# A nanobody and its mutants against a Sphingobacterium DUF4286 protein

The starting design was a nanobody that sat with all three CDRs against a DUF4286 family protein from Sphingobacterium, covering a patch of strands, nearby loops and one side of a helix. The structures and binding effects described here, however plausible, were computed and not measured.

Target sequence: MYLYNISIIVDDENHQQLINWVKTTWLSKVENEVNFLKMLDTPHEGWTYCVQIITDNKQAIHSFQKDHVSLLQEHIALNYLEKAFIFDSIMEYIVGSSESN

Starting nanobody: EVQLVESGGGLVQPGGSLRLSCAASGFRFYYAHMGWFRQAPGQEREFVALIAPIGGSTDYSDSARGRFTISRDNAKNTVYLQMNSLKPEDTGVYFCAAIFRVSSNEPVEKEYWGQGTQVTVSS

This is the structural model for those sequences.
Amino acid sequence: MYLYNISIIVDDENHQQLINWVKTTWLSKVENEVNFLKMLDTPHEGWTYCVQIITDNKQAIHSFQKDHVSLLQEHIALNYLEKAFIFDSIMEYIVGSSESN
Amino acid sequence: EVQLVESGGGLVQPGGSLRLSCAASGFRFYYAHMGWFRQAPGQEREFVALIAPIGGSTDYSDSARGRFTISRDNAKNTVYLQMNSLKPEDTGVYFCAAIFRVSSNEPVEKEYWGQGTQVTVSS
Repeated sequence: MYLYNISIIVDDENHQQLINWVKTTWLSKVENEVNFLKMLDTPHEGWTYCVQIITDNKQAIHSFQKDHVSLLQEHIALNYLEKAFIFDSIMEYIVGSSESN
Repeated sequence: EVQLVESGGGLVQPGGSLRLSCAASGFRFYYAHMGWFRQAPGQEREFVALIAPIGGSTDYSDSARGRFTISRDNAKNTVYLQMNSLKPEDTGVYFCAAIFRVSSNEPVEKEYWGQGTQVTVSS
């Protein structure tokens, strides 16, 4: 079981516009079930938002990167250069970690 | 306007150390990859070191790895290059660069350059 997380960091002046596009244009084309989150209490300037996909198939992550993340990257490059950037992580669930509590 | 001001260059003997600084203004420092490049007379500018936004991962040329350390102070909008075990081959003008890309794996979209600081390694 894998979690793919994309963090979107965007400045104060542009965060509402970018996140509105993410919600209404980008995510509307995504058929995968996604979590869309706002990170609270960050220690650095700007706003951080996360888009997350949970899957048991690592190939589904690579397909999502090719089909959808590329469009997000292009949109930021064209419209938000120097104002936003992203980074991502592929994580694996550790079996039994929740049961040890 | 963007400004990148390098300092800390000079003359040093082989085996010596120098610390370069680059003070940045006119852009969102947190959002840039910051780097050091160098140029010897009659040669093309070559990559030395790069550090990702928000004090992220670092990358080094083969000649710099193990001897040089890039770091950044986001509160001071400053990037540093600690250079140890200097060799005559390290002689050149060292340039600070601010590089914007959407993520670390994407092509460079825009870059800004400082005027450079001279480093001379000579016995």

Numbering runs sequentially along each chain and follows no antibody scheme. In CDR1, Y31 lay among the target's I9, V10, D11, K83, A84 and F85, while R28 formed a salt bridge with target D11. CDR2 set P53 and I54 against target F85. In CDR3, V102 made a backbone hydrogen bond with target I86 and leaned on the helix, with S103, E106 and E109 also making contact nearby. The binder's F100 and Y112 both met the target's loop residue E82.

## The target's loops around E82 and E45

Carrying F100R, the binder was predicted to attach far less firmly than the starting design, the initial baseline. The CDR3 phenylalanine had rested against target E82, and with arginine there the nanobody could not be placed reliably. A positive charge beside a glutamate looks attractive, but this site seemed to depend more on the flat, nonpolar face of the ring.

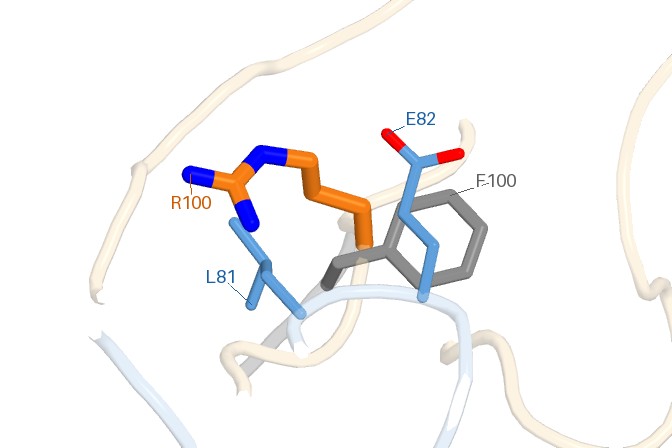
F100R laid onto the earlier design's pose, with the old side chain in gray, the new one in orange, and target L81 and E82 in blue. The close-ups each come from a single predicted structure, whose polar contacts are dashed; the text follows the consensus of the predictions, so the two can differ.

As a variant of the baseline, Y30S was a stronger predicted binder, and it was carried forward. The CDR1 tyrosine had only grazed target E45 and F85, whereas serine hydrogen-bonded to E45. The binder's neighbouring Y31 also gained a hydrogen bond to that residue's backbone. The smaller side chain probably let CDR1 settle closer to the target loop.

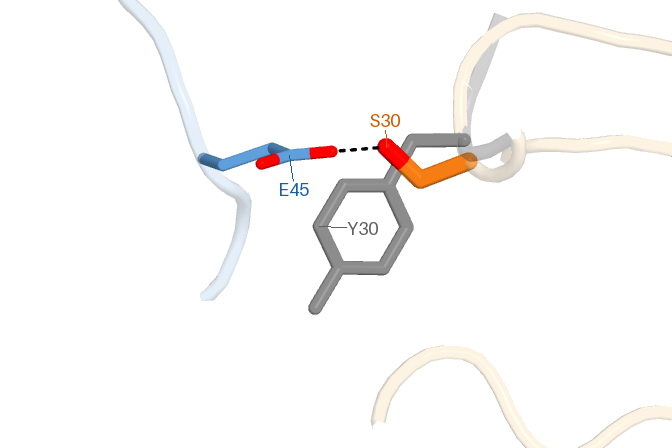
Y30S beside target E45.

For the Y31W mutant, predicted binding deteriorated sharply. Tyrosine had filled the site around target I9 and F85 and hydrogen-bonded to the backbone of target V10, D11 and E45. Tryptophan gave no dependable complex. It kept the aromatic character, so its larger double ring may simply have been more than the site could hold.

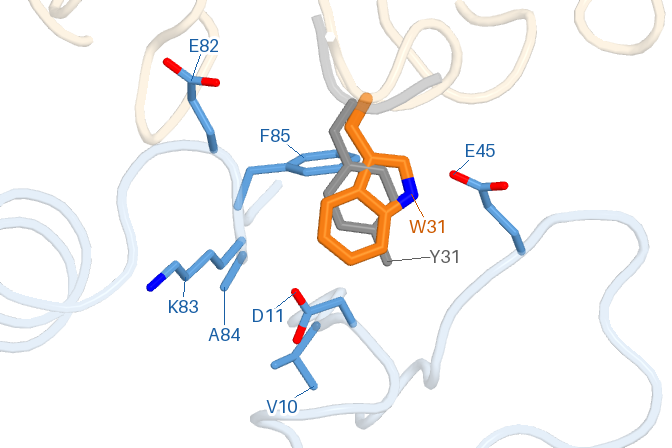
Y31W among target V10, D11, E45, K83, A84 and F85.

As for E109W, the modelled binder ended up binding much worse. The CDR3 glutamate had lain against target L81, and the mutant's position on the target was left uncertain. A neighbouring leucine might seem to invite a hydrophobic partner, but there was probably too little room for a rigid indole.

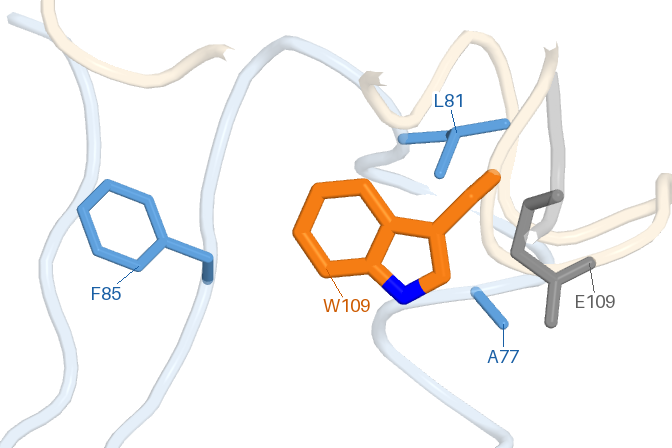
E109W laid onto the earlier design's pose, near target A77, L81 and F85.

The prediction for Y112D was far worse binding. Tyrosine had both leaned on target E82 and hydrogen-bonded to it, and no convincing arrangement emerged with aspartate. The likely trouble was that the mutation removed a ring and a hydrogen-bond donor while bringing a negative charge toward an acidic residue.

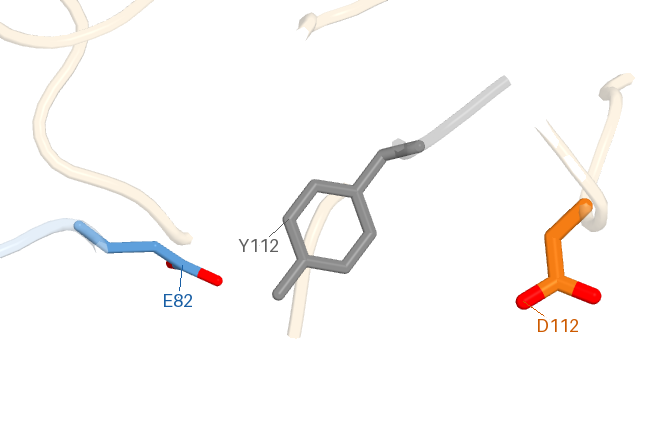
Y112D laid onto the earlier design's pose, beside target E82.

With I54R/Y112P, the binder was expected to hold the target much less firmly. In the baseline, I54 touched target H44, F85 and F87, and Y112 engaged target E82; the double mutant had no reliable placement. Arginine put a charge against a largely aromatic patch, while proline removed the tyrosine side chain and constrained the backbone. Either or both could have been responsible.

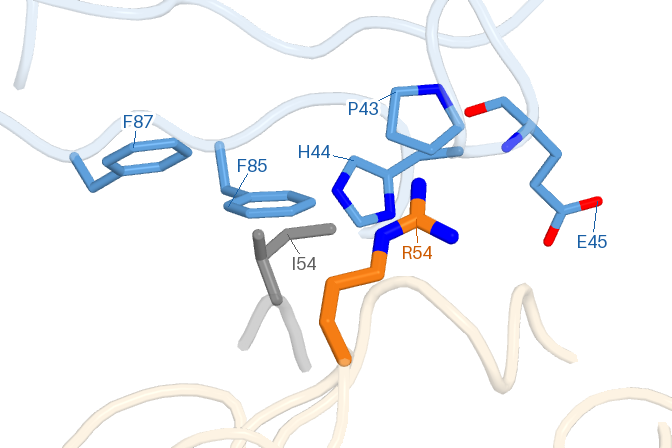
I54R laid onto the earlier design's pose, with target P43, H44, E45, F85 and F87.

## The strands and the adjoining helix

Compared with the baseline, Y31F/S103W was a stronger binder in the prediction, and both mutations were kept. F31 retained the tyrosine's packing partners but lost the hydrogen bonds to the target backbone. Where S103 had touched only target I86, W103 also reached Q65, V69 and Q73 on the target's helix and hydrogen-bonded to its strand residue D88.

Elsewhere, binder R28 came against target E45, E109 gained a hydrogen bond to target Q73, and V102 lost its packing against target I86. The tryptophan bridging helix and strand was an appealing explanation, but neither mutation was made alone, so the gain belonged to the pair.

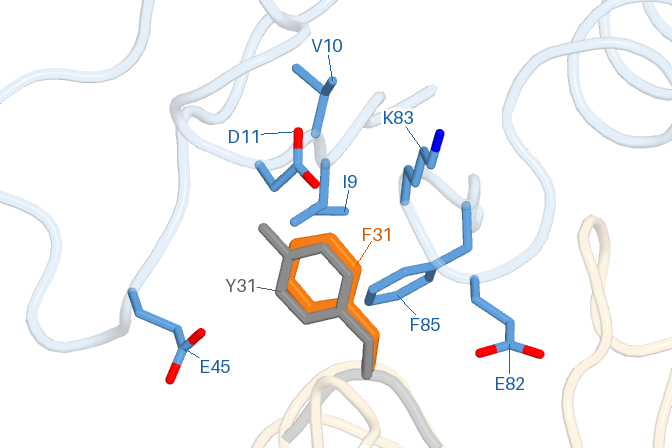
Y31F among target I9, V10, D11, E45, K83 and F85.

For F31L, computed binding fell off steeply. The phenyl ring had nestled between the target's I9 to D11 and K83 to F85 segments, and leucine yielded no trustworthy complex. Hydrophobicity alone was apparently insufficient. With tyrosine and phenylalanine accepted, and tryptophan and leucine rejected, the site seemed to select for the size and shape of a single aromatic ring.

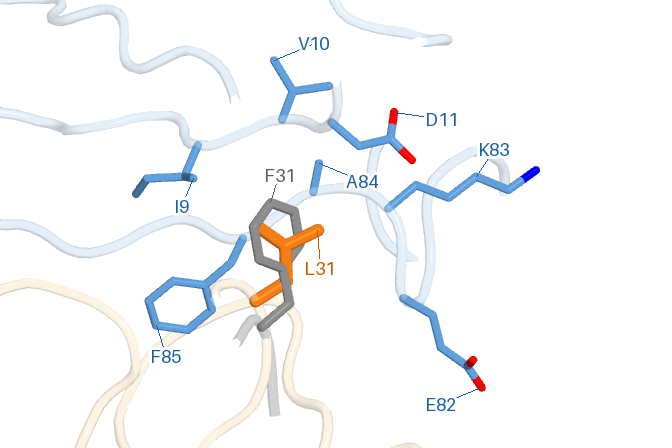
F31L among target I9, V10, D11, K83, A84 and F85.

As for I54F, the binder was predicted to bind about as well as before, so isoleucine stayed. Phenylalanine kept the contacts with target H44 and F85 and extended to target I9, while binder R28 no longer packed against target E45. The longer reach from CDR2 brought no net benefit.

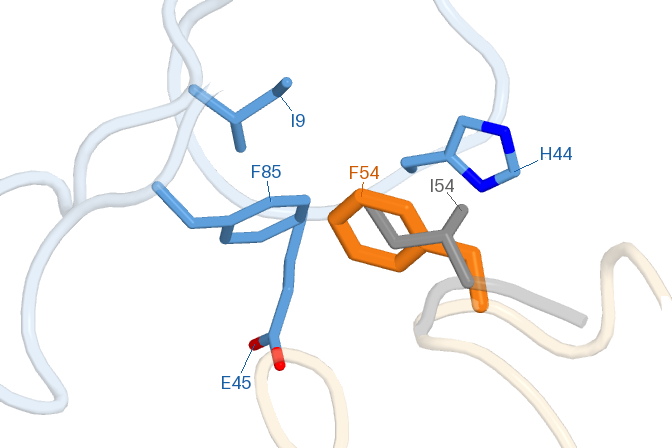
I54F with target I9, H44, E45 and F85.

## CDR1 and the acidic loops

The call on R28N was no real difference in predicted binding, and it was not adopted. In this baseline, arginine formed salt bridges with target D11, E13 and E45, whereas asparagine only brushed the surface. The contacts alone would have suggested a loss. Exposed salt bridges often contribute little because water competes for both partners, which may have been the case here.

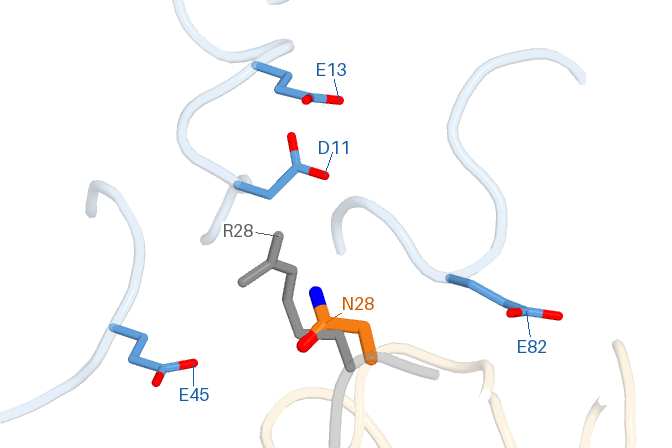
R28N near target D11, E13, E45 and E82.

Carrying F27M, the modelled binder attached about as firmly as the baseline, which was retained. Phenylalanine had made only glancing contact with target E82, and methionine made no consistent contact at all. Binder R28 again lost its packing against target E45. Position 27 appeared to lie at the margin of the interface.

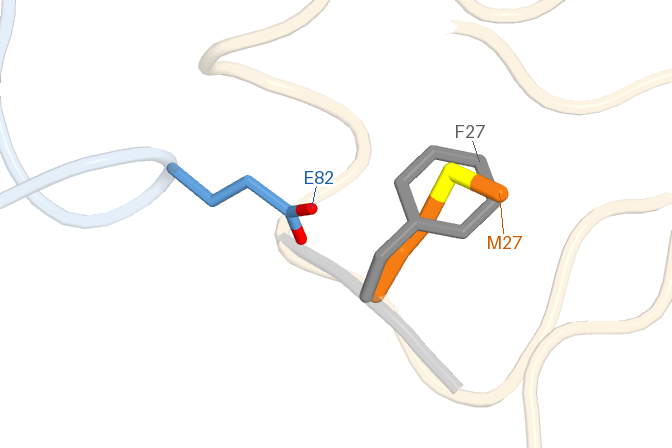
F27M near target E82.

Set against the baseline, S30K was a far weaker predicted binder. Serine had hydrogen-bonded to target E45, and although lysine might in principle pair with that glutamate, the mutant found no well-defined position. Taken with the earlier tyrosine, this suggested that position 30 needed a short side chain more than a complementary charge.

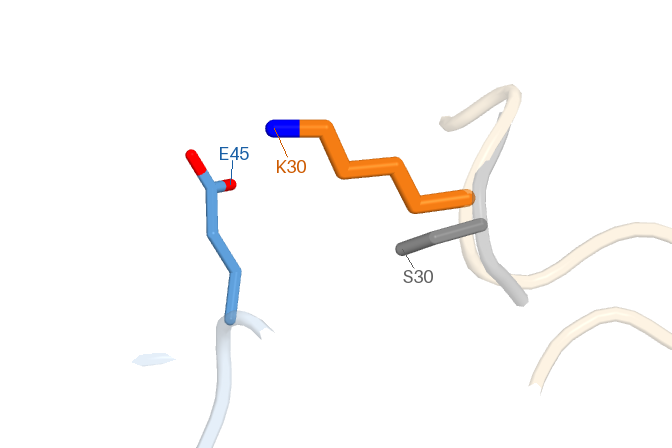
S30K beside target E45.

## CDR2 on the strands and CDR3 along the helix

For the I54F/P107T mutant, predicted binding was essentially unchanged, and neither mutation was kept. F54 again added target I9, and T107 skimmed target Q73, where proline had made no lasting contact. Meanwhile binder E106 lost its contact with Q73, binder E109 its hydrogen bond to the same residue, and binder R28 its packing against target E45. Since I54F alone had been neutral, P107T probably had little net effect either.

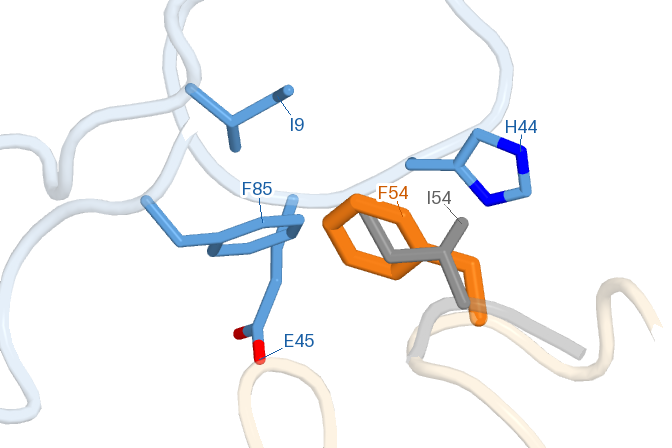
The I54F mutation of I54F/P107T, with target I9, H44, E45 and F85.

As for W103H/E109I, the binder ended up with worse predicted binding. Histidine preserved the contact with target I86 and the hydrogen bond to D88, but no longer reached the target's Q65, V69 and Q73. I109 lay against target A77 and L81 and gave up the hydrogen bond to Q73. Both mutations thus let go of that helix residue, and their shares of the loss could not be separated.

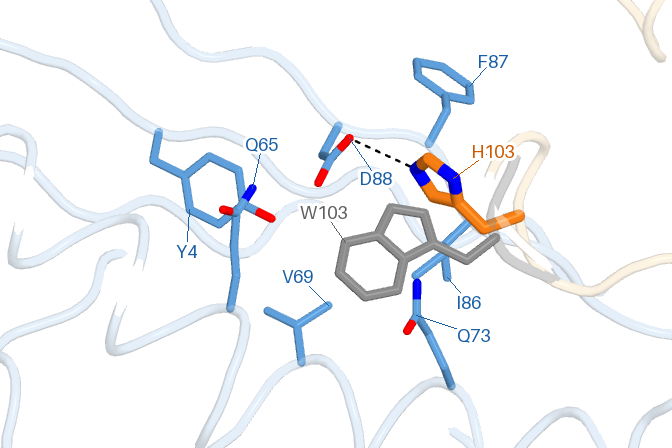
W103H among target Q65, V69, Q73, I86 and D88.

The prediction for E106N was better binding, and this mutant became the baseline. Asparagine rested against target Q73 just as glutamate had, and the only other change was that binder R28 lost its packing against target E45, so the contacts did not explain the gain. Removing a negative charge may have helped against a fairly acidic target surface.

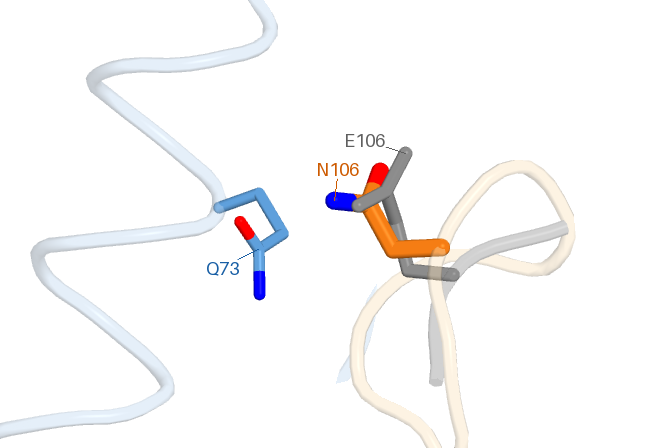
E106N beside target Q73.

Carrying W103L, the binder was expected to attach less firmly. Leucine stayed against target I86, F87 and D88, but lost the helix contacts and the hydrogen bond to D88. Nearby, binder V102 regained its packing against target I86, N106 traded packing for a hydrogen bond with target Q73, and E109 lost its own bond there. This single mutation showed that tryptophan mattered in the model, probably because it spanned strand and helix.

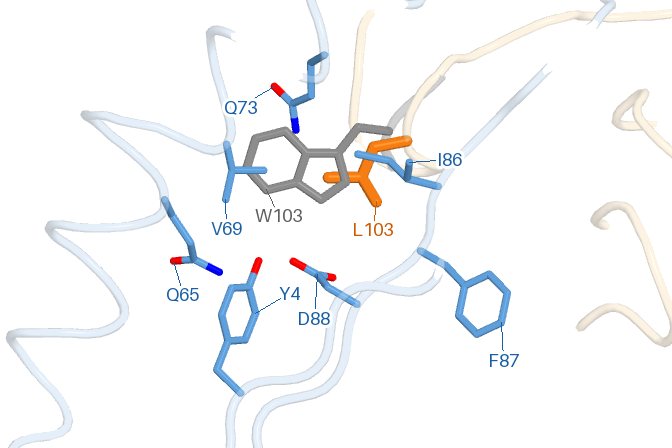
W103L among target Q65, V69, Q73, I86, F87 and D88.

As a variant of the newer baseline, E109W was again a much weaker predicted binder. Glutamate by then lay against target A77 and L81 and hydrogen-bonded to Q73, and tryptophan left the complex without a credible arrangement. The same result in two backgrounds pointed to a poor local fit, since the earlier one had no such hydrogen bond to lose.

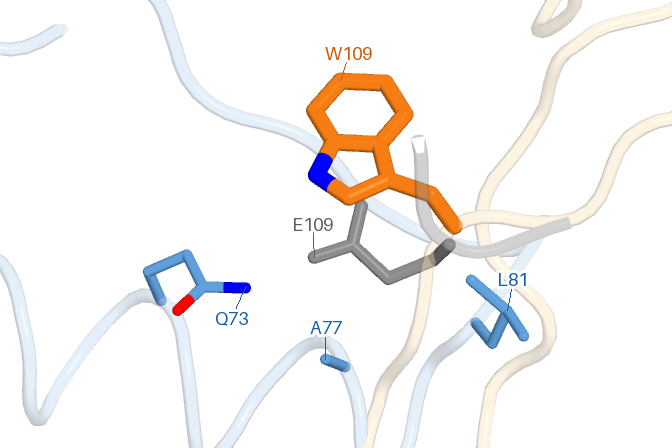
E109W laid onto the earlier design's pose, with target Q73, A77 and L81.

For I54W, computed binding stayed about the same, and the baseline stood. Like phenylalanine, tryptophan added target I9 to the contacts with H44 and F85. This CDR2 position appeared roomy enough for large hydrophobic side chains, without rewarding the extra bulk.

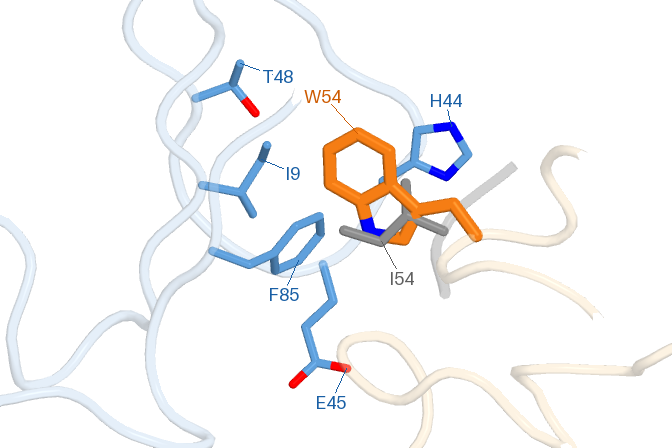
I54W with target I9, H44, E45, T48 and F85.

## The whole interface

The best design carried Y30S/Y31F/S103W/E106N. It was predicted to bind far better than the starting nanobody, and its interface was modelled with confidence.

Final sequence: EVQLVESGGGLVQPGGSLRLSCAASGFRFSFAHMGWFRQAPGQEREFVALIAPIGGSTDYSDSARGRFTISRDNAKNTVYLQMNSLKPEDTGVYFCAAIFRVWSNNPVEKEYWGQGTQVTVSS

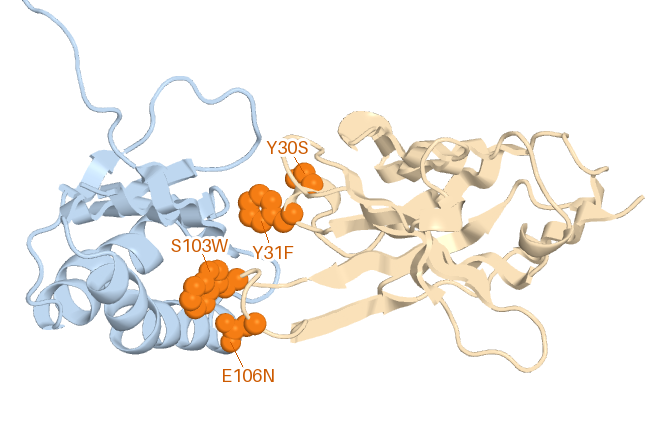
The final complex, with the target in pale blue, the binder in pale orange, and side chains that differ from the start as orange spheres.

The predictions favored a binder built around well-fitted aromatic side chains. These were a single ring at position 31, in the site by target I9 and F85; tryptophan at 103, reaching from target I86 and D88 to the helix; and F100 and Y112 against target E82, although only drastic replacements were tried for that pair. Around them, the favored residues were a small, polar serine at 30 facing target E45, a neutral asparagine at 106, and the original glutamate at 109. The binder's P53 contact and V102 backbone hydrogen bond were present at both start and finish, but neither residue was mutated.

There was more freedom at binder position 54, where isoleucine, phenylalanine and tryptophan served about equally, and at 27 and 28, which each tolerated a substitution. The predictions disfavored long or bulky side chains at 30, tryptophan at 31 or 109, leucine at 31 or 103, and the charged replacements tried at 100 and 112. Although the target's loops were acidic, placing arginine at 100 or lysine at 30 beside them sharply reduced predicted binding, so shape appeared to count for more than opposite charge.